Binding a charged and hydrophobic patch on a VapC toxin

How does a protein cover exposed hydrophobic side chains while satisfying the charges beside them? That is the problem at this site on a VapC family toxin from Bacteroidota, a member of a type II toxin-antitoxin system. Every structure and binding outcome here is computed rather than measured.

Target sequence: MYLLDTHTLLWYLEENAQLSPKVKKLIEHRICFVHIASFWEIAIKVSIGKLALTYTIDQMIAQLRKEAITILPISEKAIEVVKTLPLHHRDPFDRLLIAEAITQNYILLSIDIQIDPYPVQRIW

Starting binder, 94 residues: SLTEETKELLVLLKAIREQAAEEGSLAYIMAAQALKAAIEAIAGGESEETVMRMLKTGFSAIMSNPKITKDDKRNVKRIFKRMYGIVEIYYAKQ

The two are predicted to dock like this:
Amino acid sequence: MYLLDTHTLLWYLEENAQLSPKVKKLIEHRICFVHIASFWEIAIKVSIGKLALTYTIDQMIAQLRKEAITILPISEKAIEVVKTLPLHHRDPFDRLLIAEAITQNYILLSIDIQIDPYPVQRIW
Amino acid sequence: SLTEETKELLVLLKAIREQAAEEGSLAYIMAAQALKAAIEAIAGGESEETVMRMLKTGFSAIMSNPKITKDDKRNVKRIFKRMYGIVEIYYAKQ
Repeated sequence: MYLLDTHTLLWYLEENAQLSPKVKKLIEHRICFVHIASFWEIAIKVSIGKLALTYTIDQMIAQLRKEAITILPISEKAIEVVKTLPLHHRDPFDRLLIAEAITQNYILLSIDIQIDPYPVQRIW
Repeated sequence: SLTEETKELLVLLKAIREQAAEEGSLAYIMAAQALKAAIEAIAGGESEETVMRMLKTGFSAIMSNPKITKDDKRNVKRIFKRMYGIVEIYYAKQ
């Protein structure tokens, strides 16, 4: 099973050409998860003027649910993993996504090669 | 024992049922019924041909139903595309 990072999520919902054709095919044919932390990151970026959206977070969540794409809550196990996670990546949202993927054995759908030092598979 | 693909189908069934309960939508009720039947057929050792025929029959019933909105048909089509992909991978490993 796969987990989208925040950029992959946004590119998927926008139908953006920056979304890898390989990743788009996986989202269309396999079970992919989105994490609630991605929406928290998006909300922060909008509030500080670093991201502009033409739709609401509620509309994004509703569309994912209409596609039967599950939005994961924060797991207590992942929080414990973040505590000891090596500092190859410092972004708290990405660190939580990496911890969730390690804990649940998800494959991360992400362009970010900074994930590769961790014991998690990345596909782009 | 559950395969990765069977676990994927069960996750998908749960998500479809949650959307059906939230919206009361006929399309999602019918999609859940088709997927449940397909999962049971896989567990019963049915062929890929039989399982795919069950899914395609359920899909056709949804797409031909005049009470189902275009928006629901579009989203359910995406869901069935994932069902087909997962089932194909399951049987390729058998």

The target presents Met1, Ile31, Phe33 and Ala68 among the charged Glu28, Arg30, Arg65, Lys66 and Glu67. The binder meets them mainly with helices 1 and 4. Each trial alters binder residues in the parent sequence, meaning the best design so far, and is compared with it.

1. The sequence containing Glu5→Asp + Ala15→Ile + Ile86→Val is predicted to bind much more loosely. The shorter Asp5 loses the salt bridge to target Arg30. Ile15 and Val86 still touch target Ala68 and Ile31, respectively, but binder Glu4 and Glu8 lose their hydrogen bonds to the target backbone. The bulkier Ile15 may displace helix 1.

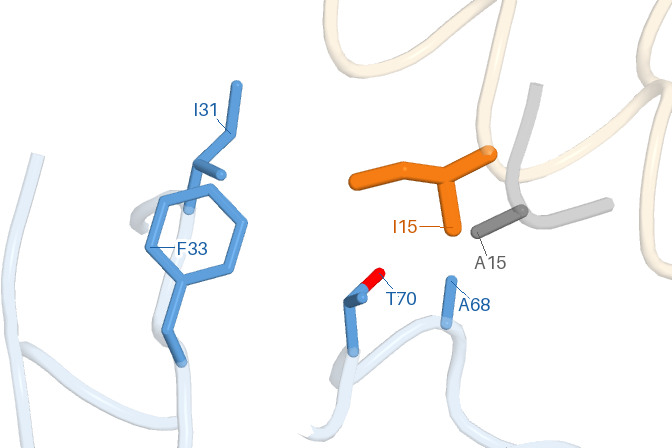
Ala15→Ile near target Ile31, Phe33, Ala68 and Thr70, with the old side chain gray, the new one orange and target residues blue. Dashes in these pictures mark polar contacts in a single prediction; a bond that most other predictions lack is treated as absent in the text.

2. For Gln19→Leu + Arg78→Asn + Lys81→Asn, predicted affinity declines. Leu19 still lies against target Arg65 and Lys66. On helix 4, however, the short, neutral asparagines give up salt bridges to target Glu67 and Glu28, a plausible cause. Binder Asp71 also loses its pairing with target Lys66.

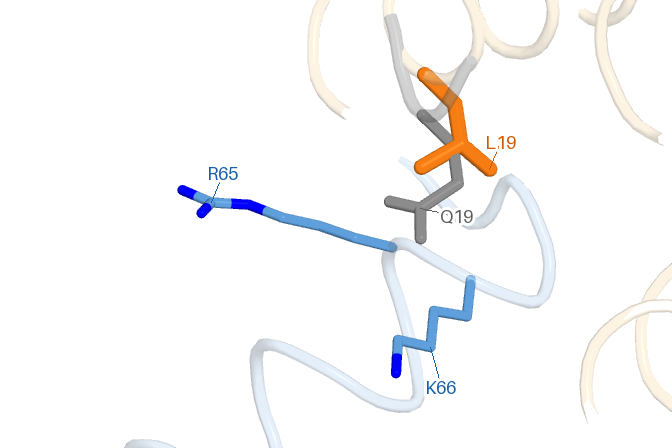
Gln19→Leu beside target Arg65 and Lys66.

3. With Phe80→Tyr + Gly85→Ser, the modelled association seems to improve. Gly85 only grazes target His29, whereas serine rests against it and hydrogen-bonds to its backbone. Neither residue at position 80 makes a lasting target contact, although that does not exclude an indirect contribution. Both changes enter the parent sequence.

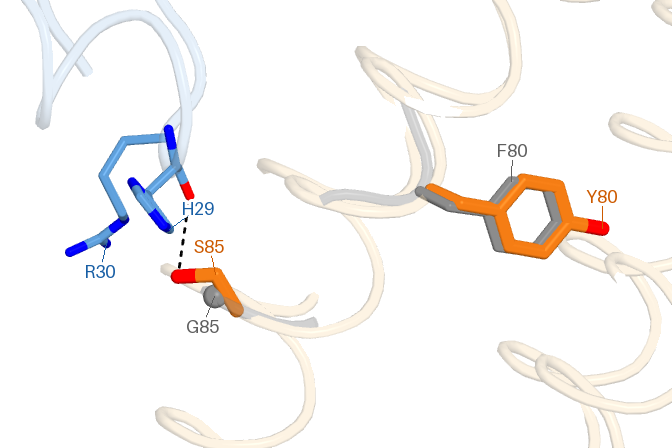
Gly85→Ser and Phe80→Tyr, with target His29 and Arg30.

4. The sequence containing Glu8→Lys + Glu22→Gln + Lys81→Glu is expected to bind far more loosely. Binder Glu8 normally lies across target Met1 and Ile31, pairs with Arg30 and hydrogen-bonds to the Ile31 backbone. Lysine does none of this, and Gln22 drops a salt bridge to target Arg65. The binder docks differently, with Glu81 against target Met1 instead of His29, perhaps because the reversed charges oppose the original arrangement.

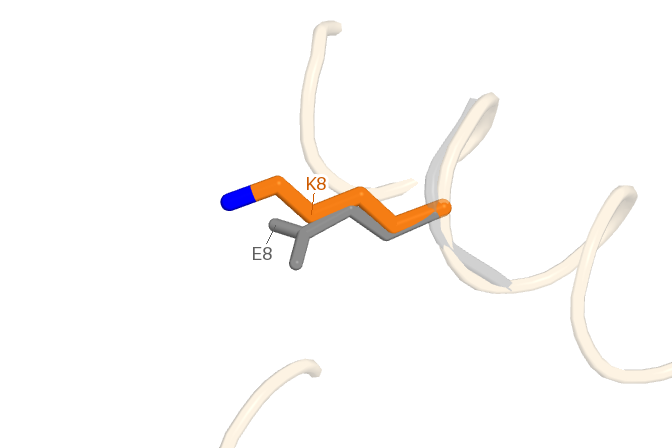
Glu8→Lys, with the old binder laid onto the new pose and no target residue close enough to draw.

5. For Glu8→Lys + Ile16→Val + Arg82→Pro, computed affinity falls sharply. No reliable docking emerges, so explanations rest on the old contacts. Binder Ile16 is marginal to the interface, but Arg82 spans target Glu28, His29 and Arg30 and hydrogen-bonds to the backbone of Glu67 and Ala68. Proline cannot do this and may break helix 4, compounding the loss of Glu8.

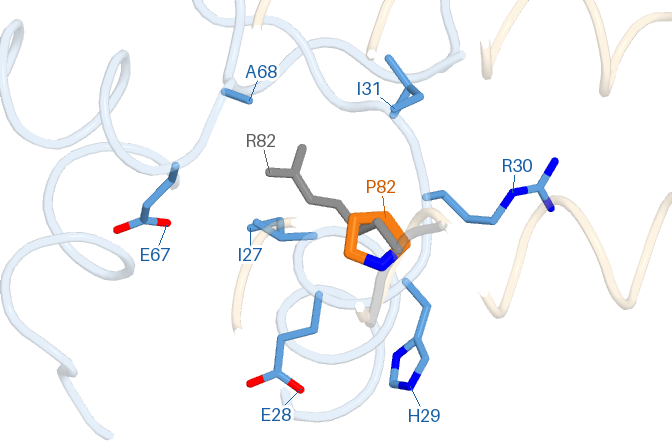
Arg82→Pro laid onto the earlier design's pose, near target Ile27 through Ile31, Glu67 and Ala68.

6. With Glu23→Thr + Phe59→Asp + Ile89→Ala, the predicted association seems to strengthen. Positions 23 and 59 have no persistent target contact, and alanine retains little of the packing of Ile89 on target Arg30. Binder Glu5 regains its salt bridge to that arginine, while Glu22 loses its own and Ser85 loses its hydrogen bond. These contacts do not clearly explain the gain. All three changes join the parent sequence.

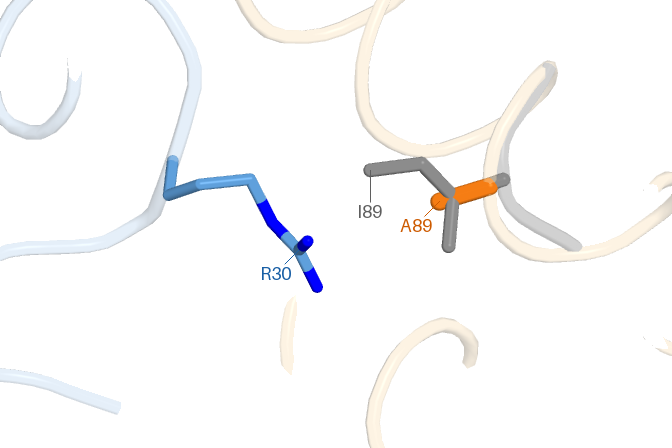
Ile89→Ala beside target Arg30.

7. The sequence containing Val11→Leu + Arg78→His + Ala89→Trp is predicted to bind much more weakly. Binder Val11 fits against target Met1, Ile31 and Phe33, but leucine keeps only Met1. His78 loses the salt bridge to target Glu67, and binder Lys81 separates from target Glu28. New packing of Trp89 on target Arg30 apparently cannot compensate.

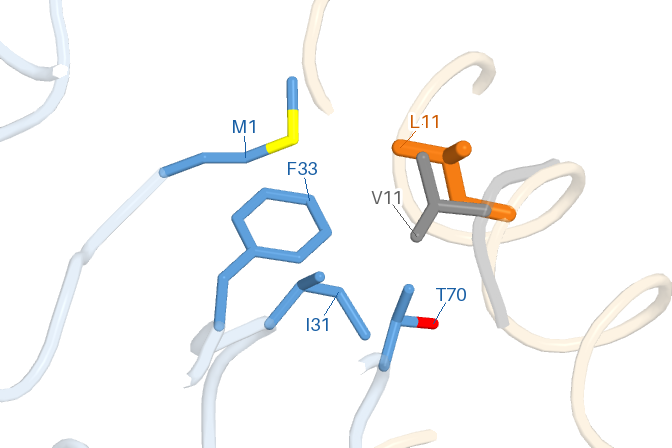
Val11→Leu near target Met1, Ile31, Phe33 and Thr70.

8. For Tyr84→Phe + Ser85→Gly, predicted affinity stays about level. Position 84 makes no sustained target contact. Glycine loosens the contact with target His29, while binder Arg82 gains a backbone hydrogen bond to target Glu28. Serine therefore looks dispensable in this background, but the parent sequence keeps it.

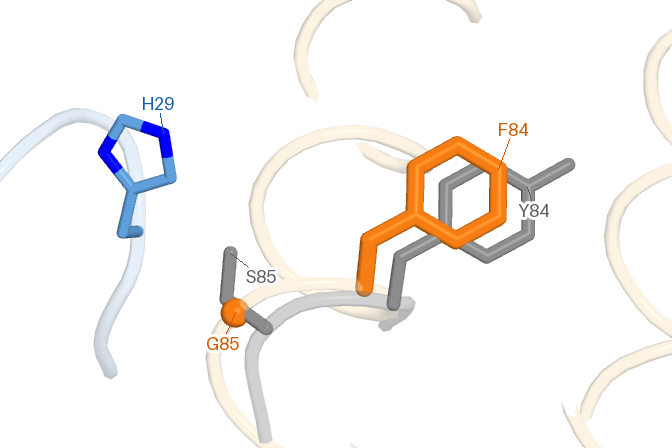
Ser85→Gly and Tyr84→Phe, with target His29.

9. With Leu12→Lys + Asp71→Glu, the modelled association seems to deteriorate badly. The binder has no dependable placement. Leu12 normally covers target Ile31, and burying a lysine charge there would be costly. That is a likelier cause than lengthening the acid that pairs with target Lys66, though neither change is tested alone.

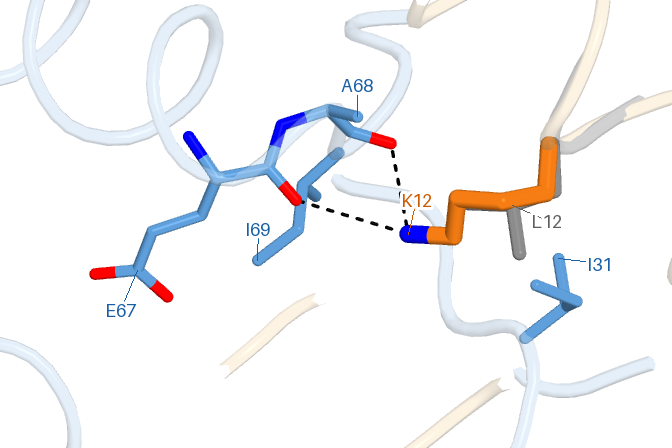
Leu12→Lys near target Ile31, Glu67, Ala68 and Ile69.

10. The sequence containing Gln19→Tyr + Tyr28→Phe + Ala89→Phe is expected to bind more loosely. Tyr19 adds packing on target Lys66, and Phe89 on target Arg30. Phe28, on helix 2, still touches Lys66 but lacks the hydroxyl that bonds to its backbone. The lost hydrogen bond may outweigh the added aromatic contact.

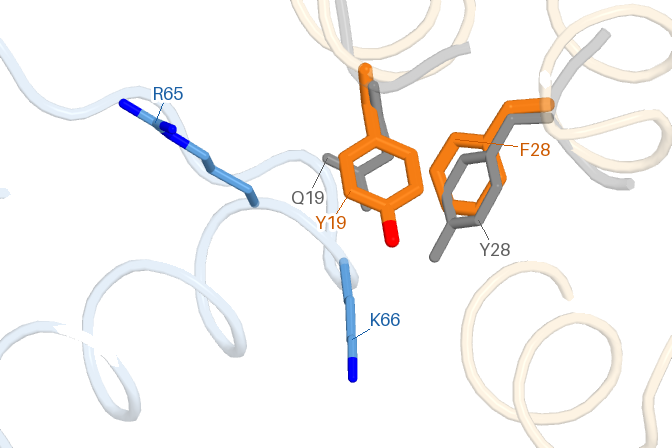
Gln19→Tyr and Tyr28→Phe beside target Arg65 and Lys66.

11. For Val11→Met + Lys81→His, computed affinity drops steeply. Methionine keeps target Met1 and Phe33 but leaves Ile31. His81, shorter than lysine and mostly uncharged, forfeits the salt bridge to target Glu28 and only brushes His29. Either change could be responsible.

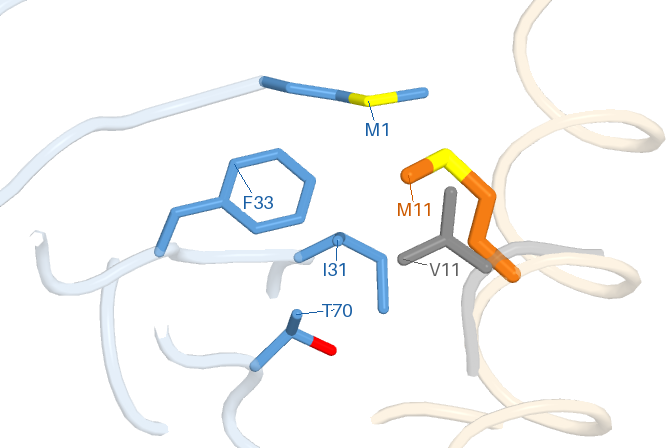
Val11→Met near target Met1, Ile31, Phe33 and Thr70.

12. With Val11→Ile + Ser85→Gly, the predicted association seems to hold. Gly85 behaves as in trial 8. Ile11 touches target Met1 and Phe33 but not Ile31, just as methionine does, so that lost contact alone is unlikely to explain trial 11. Isoleucine may be tolerated because it shares valine's β-branched shape. The parent sequence is unchanged.

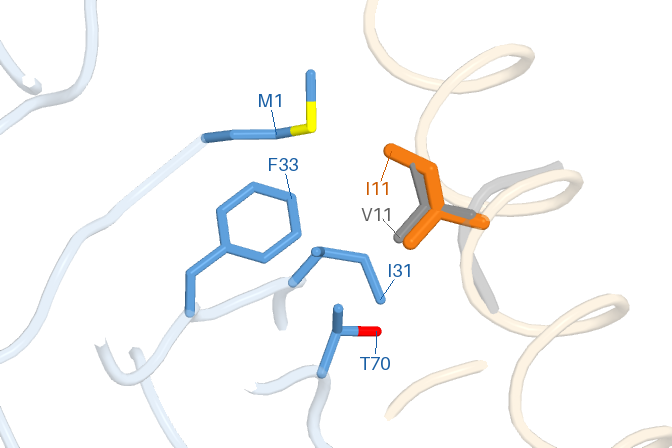
Val11→Ile near target Met1, Ile31, Phe33 and Thr70.

13. The sequence containing Glu8→Arg + Tyr28→Arg + Ala89→Leu is predicted to bind far less tightly. Arg28 preserves tyrosine's contacts with target Lys66, and Leu89 remains peripheral. Arg8 still covers target Met1 and Ile31 but loses both polar bonds, and binder Glu4 and Glu5 lose theirs too. Placing a positive charge near target Arg30 probably unsettles this end of helix 1.

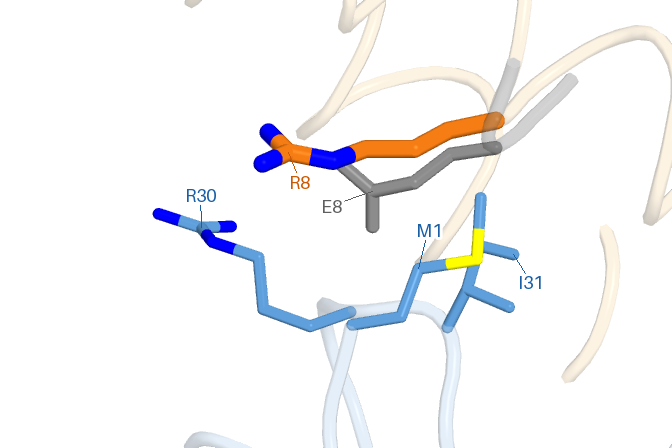
Glu8→Arg near target Met1, Arg30 and Ile31.

14. For Ser47→Thr + Ser85→Gly, predicted affinity is essentially unchanged. Position 47 sits in a binder loop with no lasting target contact. Glycine again trades packing on target His29 for a backbone bond between binder Arg82 and target Glu28, which may balance out. Neither change is kept.

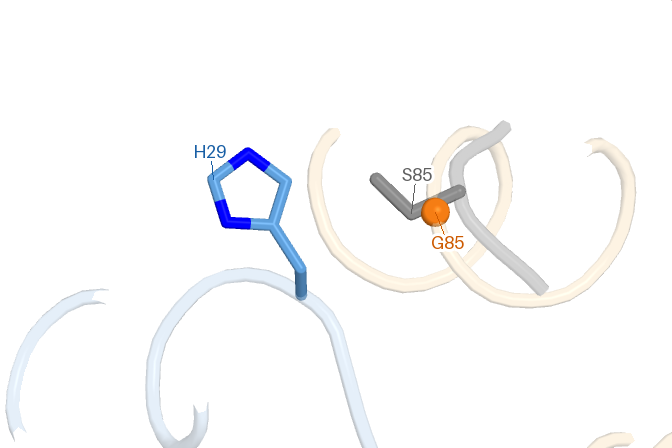
Ser85→Gly beside target His29.

15. With Glu8→Ile + Asn75→Leu, the modelled association seems to worsen greatly. Ile8 stays against target Met1 and Ile31, and Leu75 against target Lys66, but the polar bonds of Glu8 and the hydrogen bond from Asn75 to target Gln63 disappear. Binder Glu4 and Glu5 again lose their partners. New hydrogen bonds from binder Arg78 and Arg82 apparently do not make up the difference.

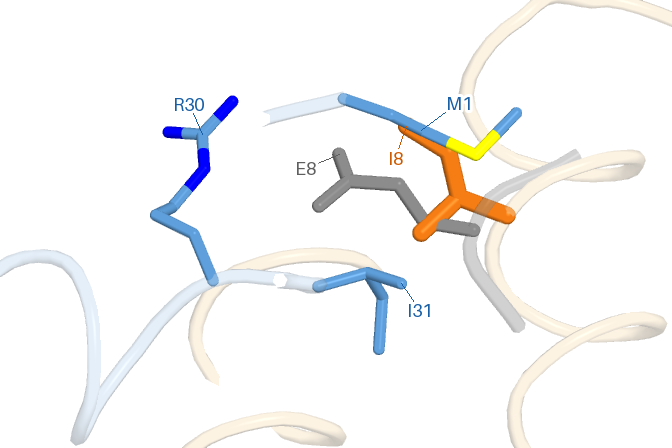
Glu8→Ile near target Met1, Arg30 and Ile31.

16. The sequence containing Glu8→Trp + Tyr28→Asp is expected to bind much more loosely. Tryptophan covers target Met1 and Ile31, yet the polar bonds at binder positions 4, 5 and 8 vanish once more, suggesting that packing cannot replace the carboxylate. Asp28 is acidic but seemingly too short to engage target Lys66. Binder Lys81 also loses its salt bridge.

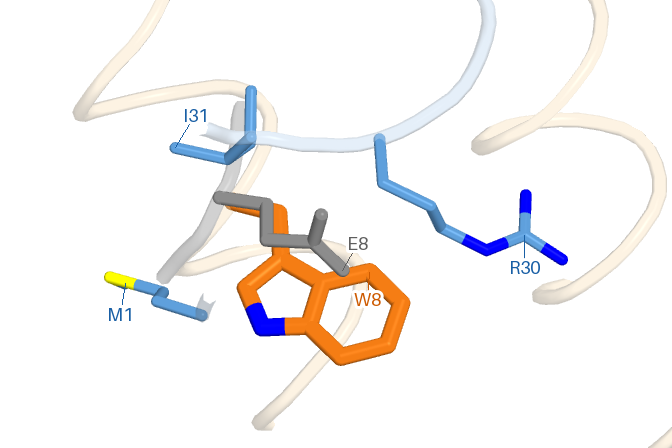
Glu8→Trp near target Met1, Arg30 and Ile31.

17. For Asp71→Glu + Arg82→Gln + Ala89→Ser, computed affinity declines markedly. Glu71 keeps the salt bridge to target Lys66, and Ser89 stays marginal. Gln82 bonds to the backbone of target Ile27 and Arg30 instead of Glu67, while binder Lys81 loses target Glu28. Arginine's length and charge may be needed to link the two sides of the site.

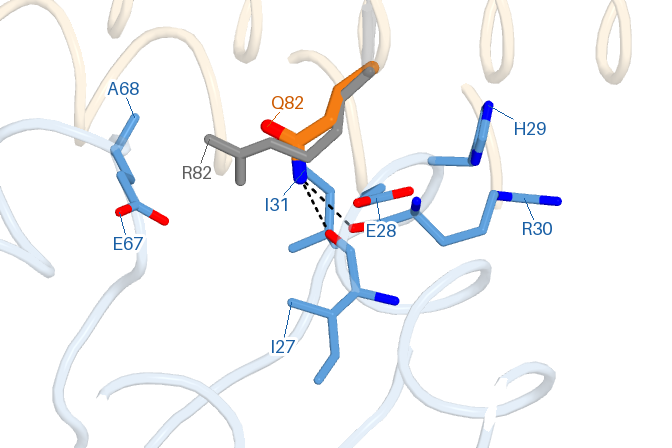
Arg82→Gln near target Ile27 through Ile31, Glu67 and Ala68.

The best design overall is that of trial 6, carrying Glu23→Thr + Phe59→Asp + Phe80→Tyr + Gly85→Ser + Ile89→Ala. It is predicted to bind far better than the start, with a confidently modelled interface.

Final sequence: SLTEETKELLVLLKAIREQAAETGSLAYIMAAQALKAAIEAIAGGESEETVMRMLKTGDSAIMSNPKITKDDKRNVKRIYKRMYSIVEAYYAKQ

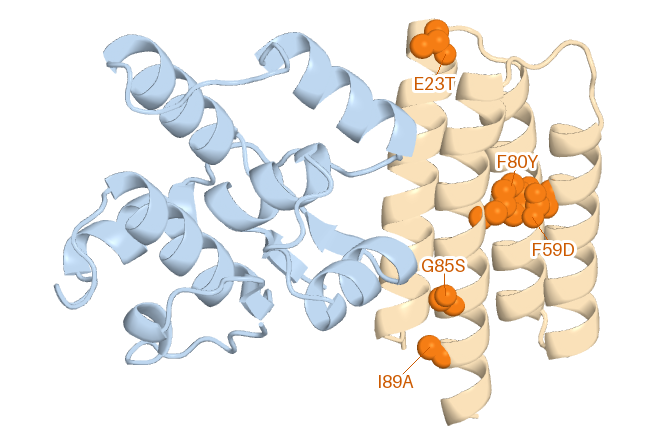
The final complex, with the target pale blue, the binder pale orange and side chains that differ from the start as orange spheres.

What does this target want? Because changes come in groups, individual preferences remain inferences. On binder helix 1, the predictions favor glutamate at position 8, supported by Glu4 and Glu5, to engage target Arg30 and the nearby backbone. They favor valine or isoleucine at 11, leucine at 12 and a small alanine at 15 against the target's hydrophobic patch.

Around target Lys66, they favor binder Tyr28, an acid at 71 and Asn75, which also bonds to target Gln63. Long, basic side chains suit binder positions 78, 81 and 82, facing target Glu67, Glu28 and the adjoining backbone. Serine or glycine serves at 85, and alanine suffices at 89. The predictions argue against replacing Glu8, putting a charge at 12, shortening the basic residues of helix 4, or trading polar bonds for hydrophobic bulk.